Biochemist: The target is a probable molybdenum cofactor guanylyltransferase from Bacillota: MDKLSLTAVLLAGGDSKRMGTNKAFLALEGRNLVDIVFEKLDSLFSEVIVVTDRLDEFAYLPARVTTDLLNEGEKNALRGIHAGLTLSSHSSCFAVACDMPFLALSLIHCMSRFAGEFDVVVPRIGPYYQPLFAFYNKTTLEVINRQLENKKLKIVDFYSGLRLKEIGEETVRSFDPHMLSFYNINTKEDYLMAKKFYDPGKSALF

The starting nanobody, numbered sequentially, is: EVQLVESGGGLVQAGGSLRLSCVASGIDVDLLNLAWYRQPPGNERDWVATILKDFIVYADSVKGRFTVSRDNAKNTLYLQMNSLEPEDTATYYCWDRFYKIWGQGTLVTVSS

The predicted pose of the binder on its target:
């Protein structure tokens, strides 16, 4: 499959205090989460930009590794999206966190068809958007800048007034019936299930 | 609208058994990422078990005593609790990860 002429922005920032270690480097069958996610993105996207506050830890990746481009304020995911969009060689970026190792590439490919027509292409499951599994066009940069200046607005508040393509649950489930794309690892319980799910015949419980 | 309703709680003697139910509506139960949590009196909610697809994981405190199962025809998740101890006394909740919904809970009291 030819790679998309689009950018993936891999958000690999922050410590996971609940996990007691940087969860990017938790392993599933000997492969770190960040490596699993990076390999999937690299297979589909012509460009991958890794945004992290730990440049030295991610320097081994064969991709552009950067911090966010803002010197002040609290770190947050919107700063990572801003950096990726600013540095991208393409007009639209797929933003995703490194703690989501079960990405369905076919779903991402389906979503990418709308990336040229809309400011944001984002799944919605019930009342909840998936803003860290979504395409953002460079046209969103001005709105992102205003939201960062106004501090701490929810990502979904930023969608107001934008050309938004919602990807509904029926479409999501046609590519990913159990919505594993949105399974993020935040807790030891999440990791325990992920280990079992990733290799269910060989996984031991903790 | 997706909804979860727990039932089956009650008073049971130590060493006894109970089966809790979590009935889903608005979606097939096998499409949910469901968990059982419990909240002992005066304490925070503790994770008990999770089911996703056909994979089940348990908290160490209940492993070997509690069993999760699913009946798709009744759209119901079960928690079979055996060898109950007074420390299992809690309100038990069913929760779904993707819809971020809780049931209203069912009280289990284990008397010594």
């Amino acid at each position: 499959m030819d790679k998309l002429s689009l950018t993936a922005v891999l958000l690999a920032g922050g410590d996971s205090k609940r996990m007691g270690t940087n969860k990017a480097f938790l392993a599933l069958e000997g492969r770190n989460l960040v490596d699993i996610v990076f390999e999937k993105l690299d297979s589909l996207f012509s460009e991958v930009i890794v945004v992290t506050d730990r440049l030295d830890e991610f320097a081994y990746l064969p991709a552009r590794v950067t911090t966010d481009l803002l010197n002040e304020g609290e770190k947050n995911a919107l700063r990572g999206i801003h950096a990726g969009l600013t540095l991208s060689s393409h007009s639209s970026c797929f933003a995703v966190a490194c703690d989501m190792p079960f990405l369905a590439l076919s779903l991402i490919h389906c979503m990418s068809r709308f990336a040229g027509e809309f400011d944001v292409v984002v799944p919605r499951i019930g009342p909840y958007y998936q803003p860290l599994f979504a395409f953002y066009n460079k046209t969103t940069l001005e709105v992102i800048n205003r939201q960062l200046e106004n501090k701490k607005l929810k990502i979904v508040d930023f969608y107001s007034g934008l050309r938004l393509k919602e990807i509904g649950e029926e479409t999501v489930r046609s590519f990913d019936p159990h919505m594993l794309s949105f399974y993020n690892i935040n807790t030891k319980e999440d990791y325990l299930m992920a280990k079992k799910f990733y290799d269910p015949g060989k996984s031991a419980l903790f | 609208e997706v909804q979860l309703v727990e039932s089956g709680g009650g008073l049971v003697q130590a060493g006894g058994s109970l089966r809790l139910s979590c009935v889903a509506s608005g979606i097939d139960v096998d499409l949910l990422n469901l968990a059982w949590y419990r909240q002992p009196p005066g304490n925070e909610r503790d994770w008990v078990a999770t089911i996703l697809k056909d994979f089940i994981v348990y908290a160490d405190s209940v492993k070997g005593r509690f069993t999760v199962s699913r009946d798709n025809a009744k759209n119901t998740l079960y928690l079979q609790m055996n060898s109950l101890e007074p420390e299992d006394t809690a309100t038990y909740y069913c929760w779904d990860r993707f819809y971020k919904i809780w049931g209203q809970g069912t009280l289990v009291t284990v008397s010594s």

Structural biologist: Structures and outcomes alike are computed rather than measured, with each change judged by its predicted interface.

Biochemist: What does Val29→Ile do in the binder's CDR1?

Structural biologist: It ranks better, so Ile29 enters the reference, our best design so far. Neither side chain touches the target steadily, leaving the gain unexplained by contacts.

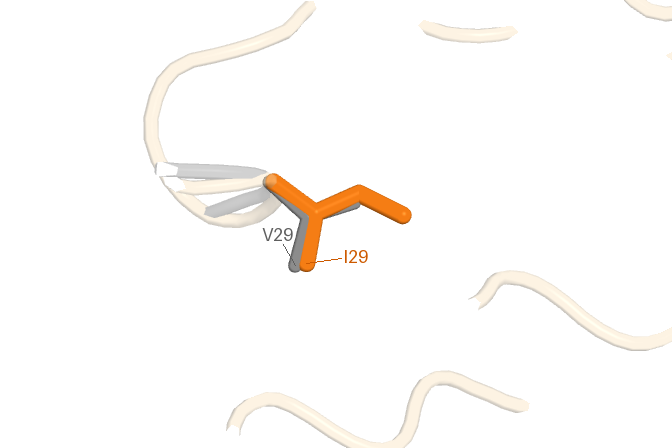
Val29→Ile, with no target residue near enough to draw; close-ups show old side chains in gray, new ones in orange and target residues in blue. These views use one predicted model apiece and draw its polar contacts as dashes; the discussion ignores those that don't recur across predictions.

Biochemist: And Lys100→Thr, in CDR3?

Structural biologist: That is expected to hurt. Lysine lies against target Tyr128, which the shorter threonine apparently cannot reach. Binder Phe98 also loses contact with target Phe182.

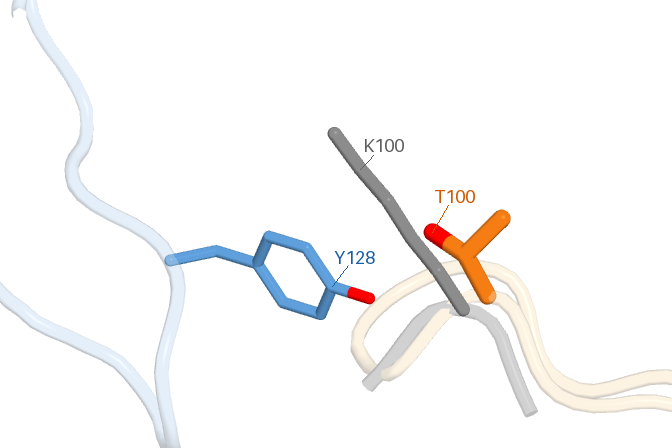
Lys100→Thr beside target Tyr128.

Biochemist: What about Leu31→Arg in CDR1, with Lys100→Arg?

Structural biologist: The ranking is about level, so the reference stays. Like leucine, Arg31 rests against target Arg173 and hydrogen-bonds to it through the backbone. It adds salt bridges to target Glu169 and Glu170, perhaps offset by having two positive charges close together. Arg100 still meets target Tyr128.

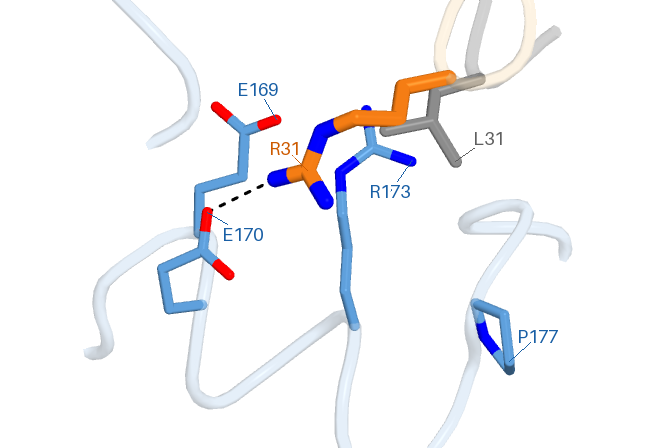
Leu31→Arg with target Glu169, Glu170, Arg173 and Pro177.

Biochemist: How does Phe98→Met fare in CDR3?

Structural biologist: It brings a large predicted loss. The ring sits against target Met179 and Phe182, whereas methionine only grazes Gln130 and Phe182. The backbone bond from binder Leu31 to target Arg173 goes too. A flexible chain seems a poor substitute for a broad ring here.

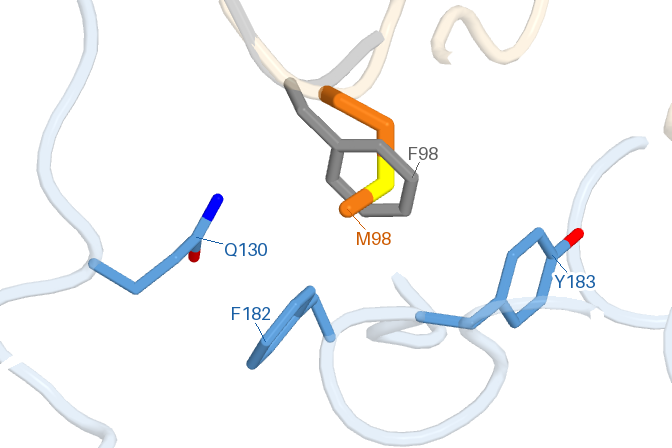
Phe98→Met near target Gln130, Phe182 and Tyr183, with the old binder laid onto the new pose.

Biochemist: Suppose we combine Tyr99→Asn and Lys100→Leu in that loop?

Structural biologist: The calculation strongly disfavors them. Tyr99 leans on target Ile125 and Glu169 and hydrogen-bonds to the glutamate; the smaller asparagine merely brushes them. Leu100 preserves the contact with target Tyr128, so I suspect position 99, though the changes aren't separated.

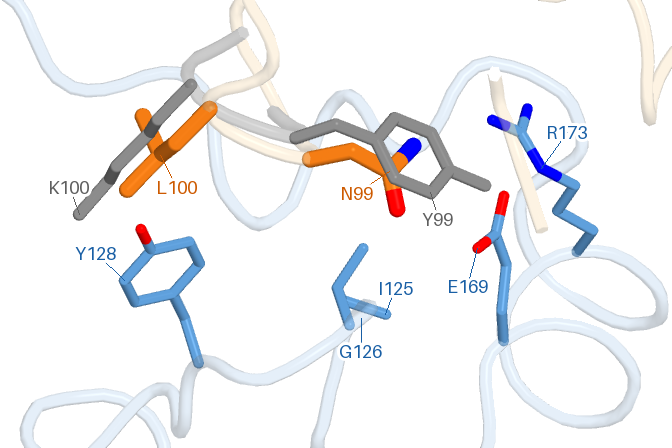
Tyr99→Asn and Lys100→Leu among target Ile125, Gly126, Tyr128, Glu169 and Arg173.

Biochemist: And Tyr99→Lys with Lys100→Phe?

Structural biologist: They rank worse. Lys99 forms a salt bridge with target Glu169 but gives up tyrosine's contact with Ile125, while Phe100 still meets target Tyr128. Charge pairing may not make up for the missing ring.

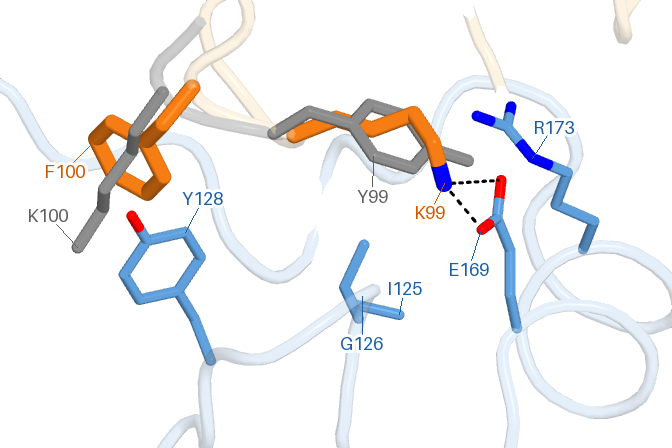
Tyr99→Lys and Lys100→Phe near target Ile125, Tyr128 and Glu169.

Biochemist: What happens with Leu31→Gln plus Thr50→Trp, in CDR2?

Structural biologist: Affinity is expected to fall sharply. In the reference, Leu31 contacts target Arg173 and Thr50 contacts target Met193. The variant cannot be placed reliably, so crowding by the bulky tryptophan is only a guess.

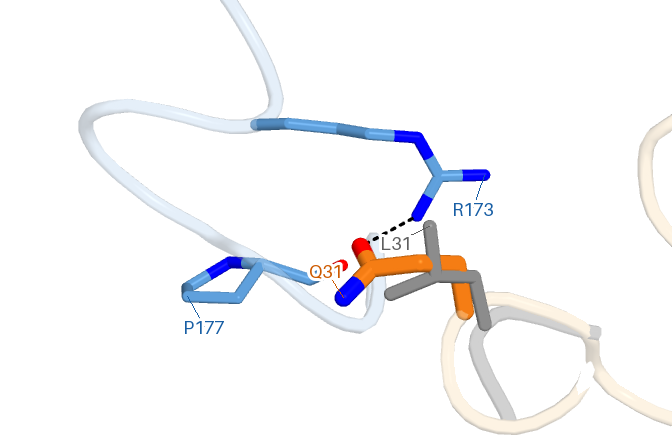
Leu31→Gln near target Arg173 and Pro177.

Biochemist: How about Phe98→Asp?

Structural biologist: It ranks far worse. Aspartate still touches target Met179 but no longer Phe182, the binder shifts, and its Leu52 loses target Phe197. A small, charged group probably suits this nonpolar patch badly.

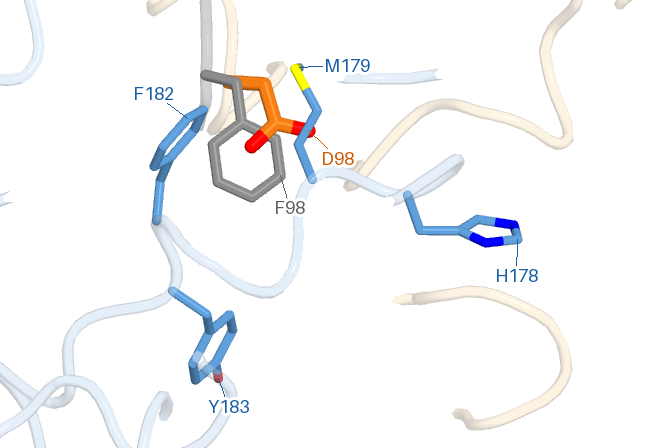
Phe98→Asp with target His178, Met179, Phe182 and Tyr183.

Biochemist: What if Leu31→Arg comes with Lys53→Met, in CDR2?

Structural biologist: That is a predicted gain, and both join the reference. Arg31 keeps leucine's contacts with target Arg173 and adds a salt bridge to Glu170. Lys53 lay against target His178; methionine also engages Leu180 and Phe197, nonpolar neighbors that plausibly prefer an uncharged chain. Neither change is isolated.

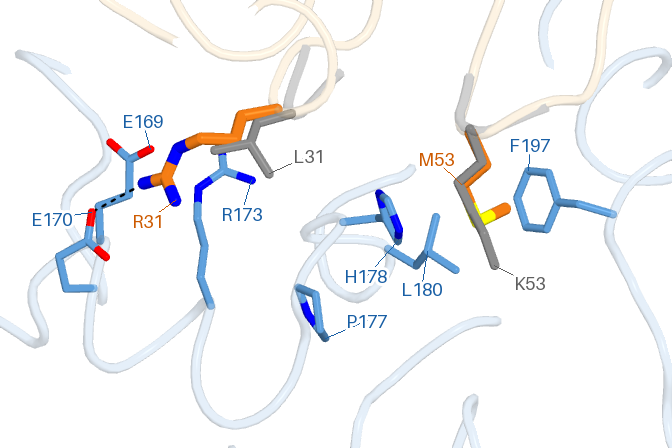
Leu31→Arg and Lys53→Met with target Glu170, Arg173, His178, Leu180 and Phe197.

Biochemist: From there, Leu52→Glu in CDR2 with Tyr99→Lys?

Structural biologist: These are expected to hurt badly, and no dependable pose emerges. Leu52 nestles among target Leu180, Tyr183, Met193 and Phe197, where burying a charge would probably be costly. But the tyrosine that hydrogen-bonds to target Glu169 is removed too.

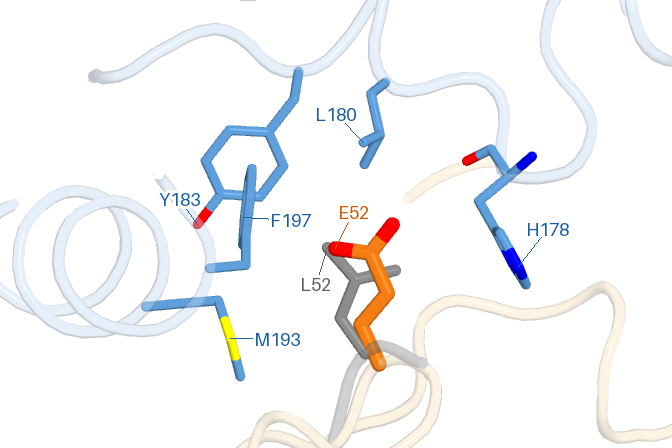
Leu52→Glu among target Leu180, Tyr183, Met193 and Phe197, with the variant laid onto the earlier design's pose.

Biochemist: And Leu52→Phe together with Arg97→Lys, in CDR3?

Structural biologist: The pair is expected to enhance affinity and is carried forward. Phe52 keeps leucine's partners and adds target His178, perhaps filling the hydrophobic site more fully. Lys97 retains arginine's contact with target Tyr183, salt bridge to Asp190 and hydrogen bond to the Asn184 backbone, and adds another to Asn184. Binder framework Tyr37 gains a hydrogen bond to target Glu189. Either change could be responsible.

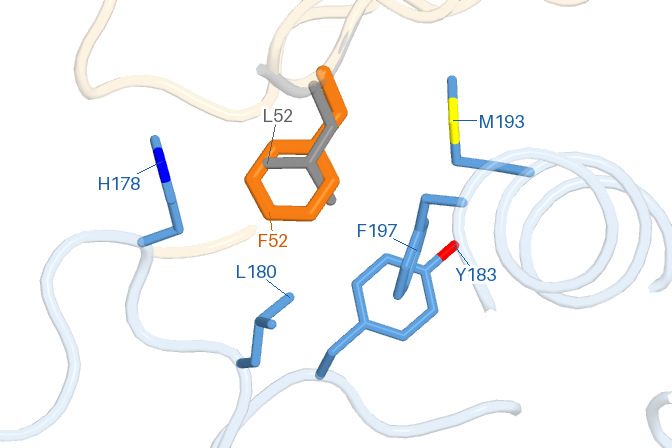
Leu52→Phe with target His178, Leu180, Tyr183, Met193 and Phe197.

Biochemist: What about reverting with Phe52→Leu while adding Phe98→Ala?

Structural biologist: The predicted loss is large. Leu52 gives up target His178, and alanine hardly reaches target Met179, where the ring rested. Leucine at 52 served in earlier references, so losing the ring at 98 probably matters more.

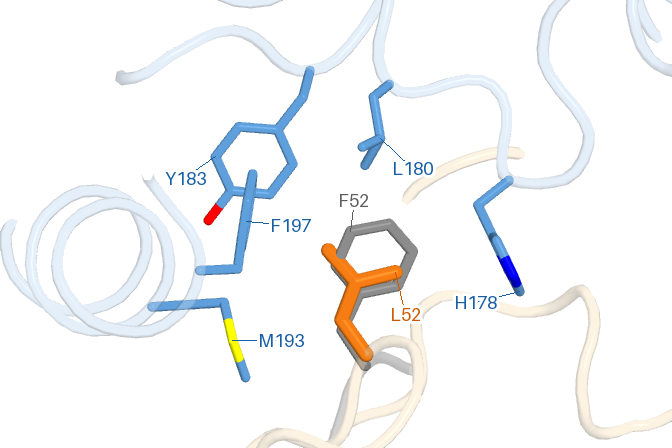
Phe52→Leu amid target His178, Leu180, Tyr183, Met193 and Phe197.

Biochemist: How do Tyr99→His and Lys100→Phe compare with the reference?

Structural biologist: They are disfavored. Histidine keeps target Ile125 and the hydrogen bond to Glu169, but loses tyrosine's contact with Gly126 and bond to Arg173, perhaps through shorter reach. Phe100 sits against target Tyr128, which Lys100 now only skims, yet that doesn't rescue the pair.

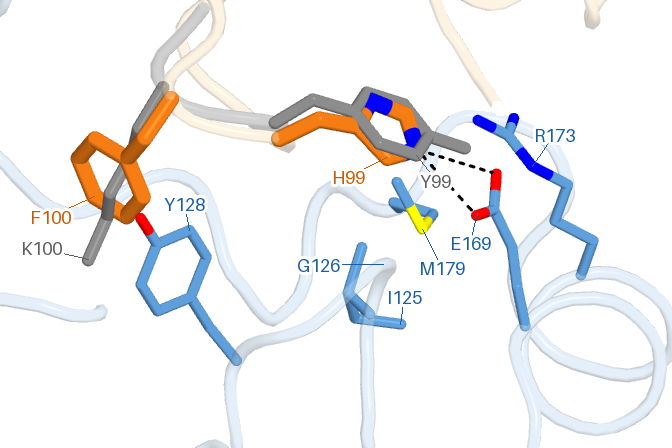
Tyr99→His and Lys100→Phe near target Ile125, Gly126, Tyr128, Glu169 and Arg173.

Biochemist: And Thr50→Asp with Phe52→Leu?

Structural biologist: Expect reduced affinity. Asp50 trades threonine's contact with target Met193 for likely repulsion from target Asp190, and Leu52 loses target His178 and Leu180. Binder Tyr37 and Lys97 each drop a hydrogen bond as well.

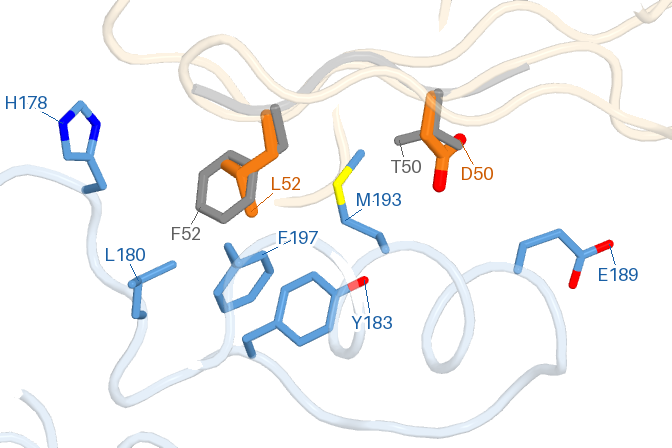
Phe52→Leu and Thr50→Asp with target His178, Leu180, Asp190 and Met193.

Biochemist: What does Thr50→Leu do alongside Phe52→Ala?

Structural biologist: That combination ranks worse. Leu50 adds target Glu189 to its Met193 contact, but Ala52 loses target His178, Leu180 and Tyr183. The space left probably costs more than is recovered, even with binder Phe98 now reaching target Phe182 and Tyr183.

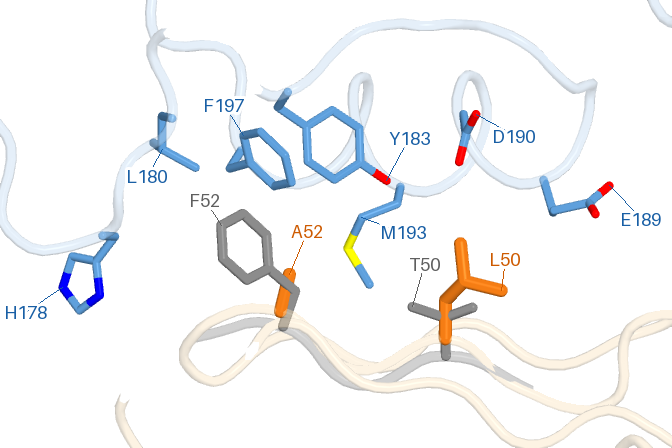
Phe52→Ala and Thr50→Leu with target His178, Leu180, Tyr183, Glu189 and Met193.

Biochemist: And Thr50→Ser with its neighbor Ile51→Leu?

Structural biologist: The calculation sees little difference, and the reference stands. Serine loosens threonine's contact with target Met193, while either residue at 51 only grazes it. Those contacts seem to matter little.

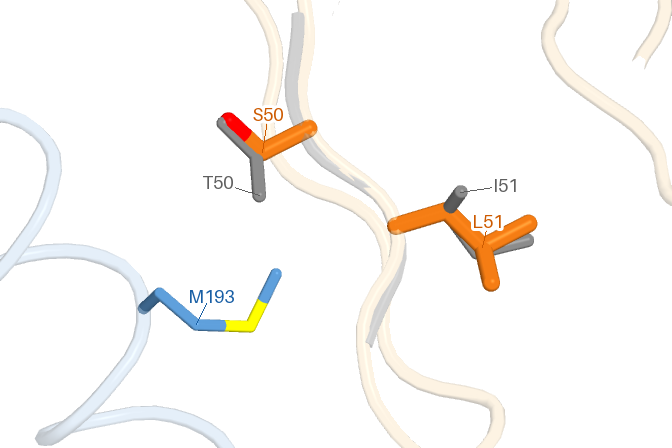
Thr50→Ser and Ile51→Leu beside target Met193.

Biochemist: What about Phe55→Val in CDR2, with Phe98→Ile?

Structural biologist: They are expected to hurt. Val55 keeps target Met193 and Lys196 but loses Phe197, and Ile98 makes only glancing contacts where phenylalanine lay against target Met179. Both swap a ring for a smaller branched chain, so either may contribute.

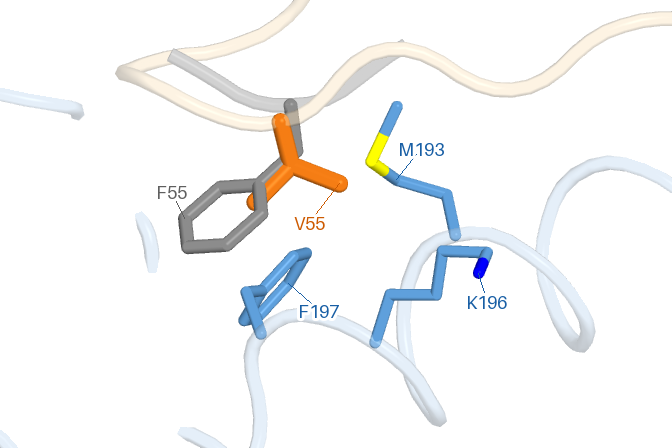
Phe55→Val with target Met193, Lys196 and Phe197.

Biochemist: Which design comes out best overall?

Structural biologist: The one carrying Val29→Ile, Leu31→Arg, Leu52→Phe, Lys53→Met and Arg97→Lys. It ranks far better than the start, and its predicted interface is confident: EVQLVESGGGLVQAGGSLRLSCVASGIDIDRLNLAWYRQPPGNERDWVATIFMDFIVYADSVKGRFTVSRDNAKNTLYLQMNSLEPEDTATYYCWDKFYKIWGQGTLVTVSS

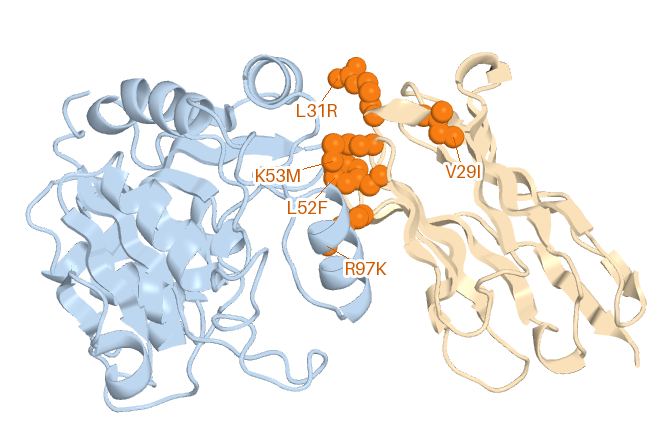
The final complex, target pale blue and binder pale orange, with side chains that differ from the start as orange spheres.

Biochemist: So what does this target want from a binder?

Structural biologist: The predictions favor a hydrophobic CDR2, with Phe52, Met53, Phe55 and Val57 covering target Leu180 and Tyr183 and the helix bearing Met193 and Phe197. In CDR3, they favor a positive residue at 97 facing target Asp190, phenylalanine at 98 against Met179, and tyrosine at 99 spanning Ile125, Glu169 and Arg173. Binder Arg31 contacts target Arg173, and framework Tyr37 and Trp47 meet target Glu189.

They also favor isoleucine at 29, a small neutral residue at 50 and a long side chain at 100. They disfavor replacing Phe98 or Tyr99, shrinking Phe52, and placing acids at 50, 52 or 98, though much of that evidence comes from paired changes.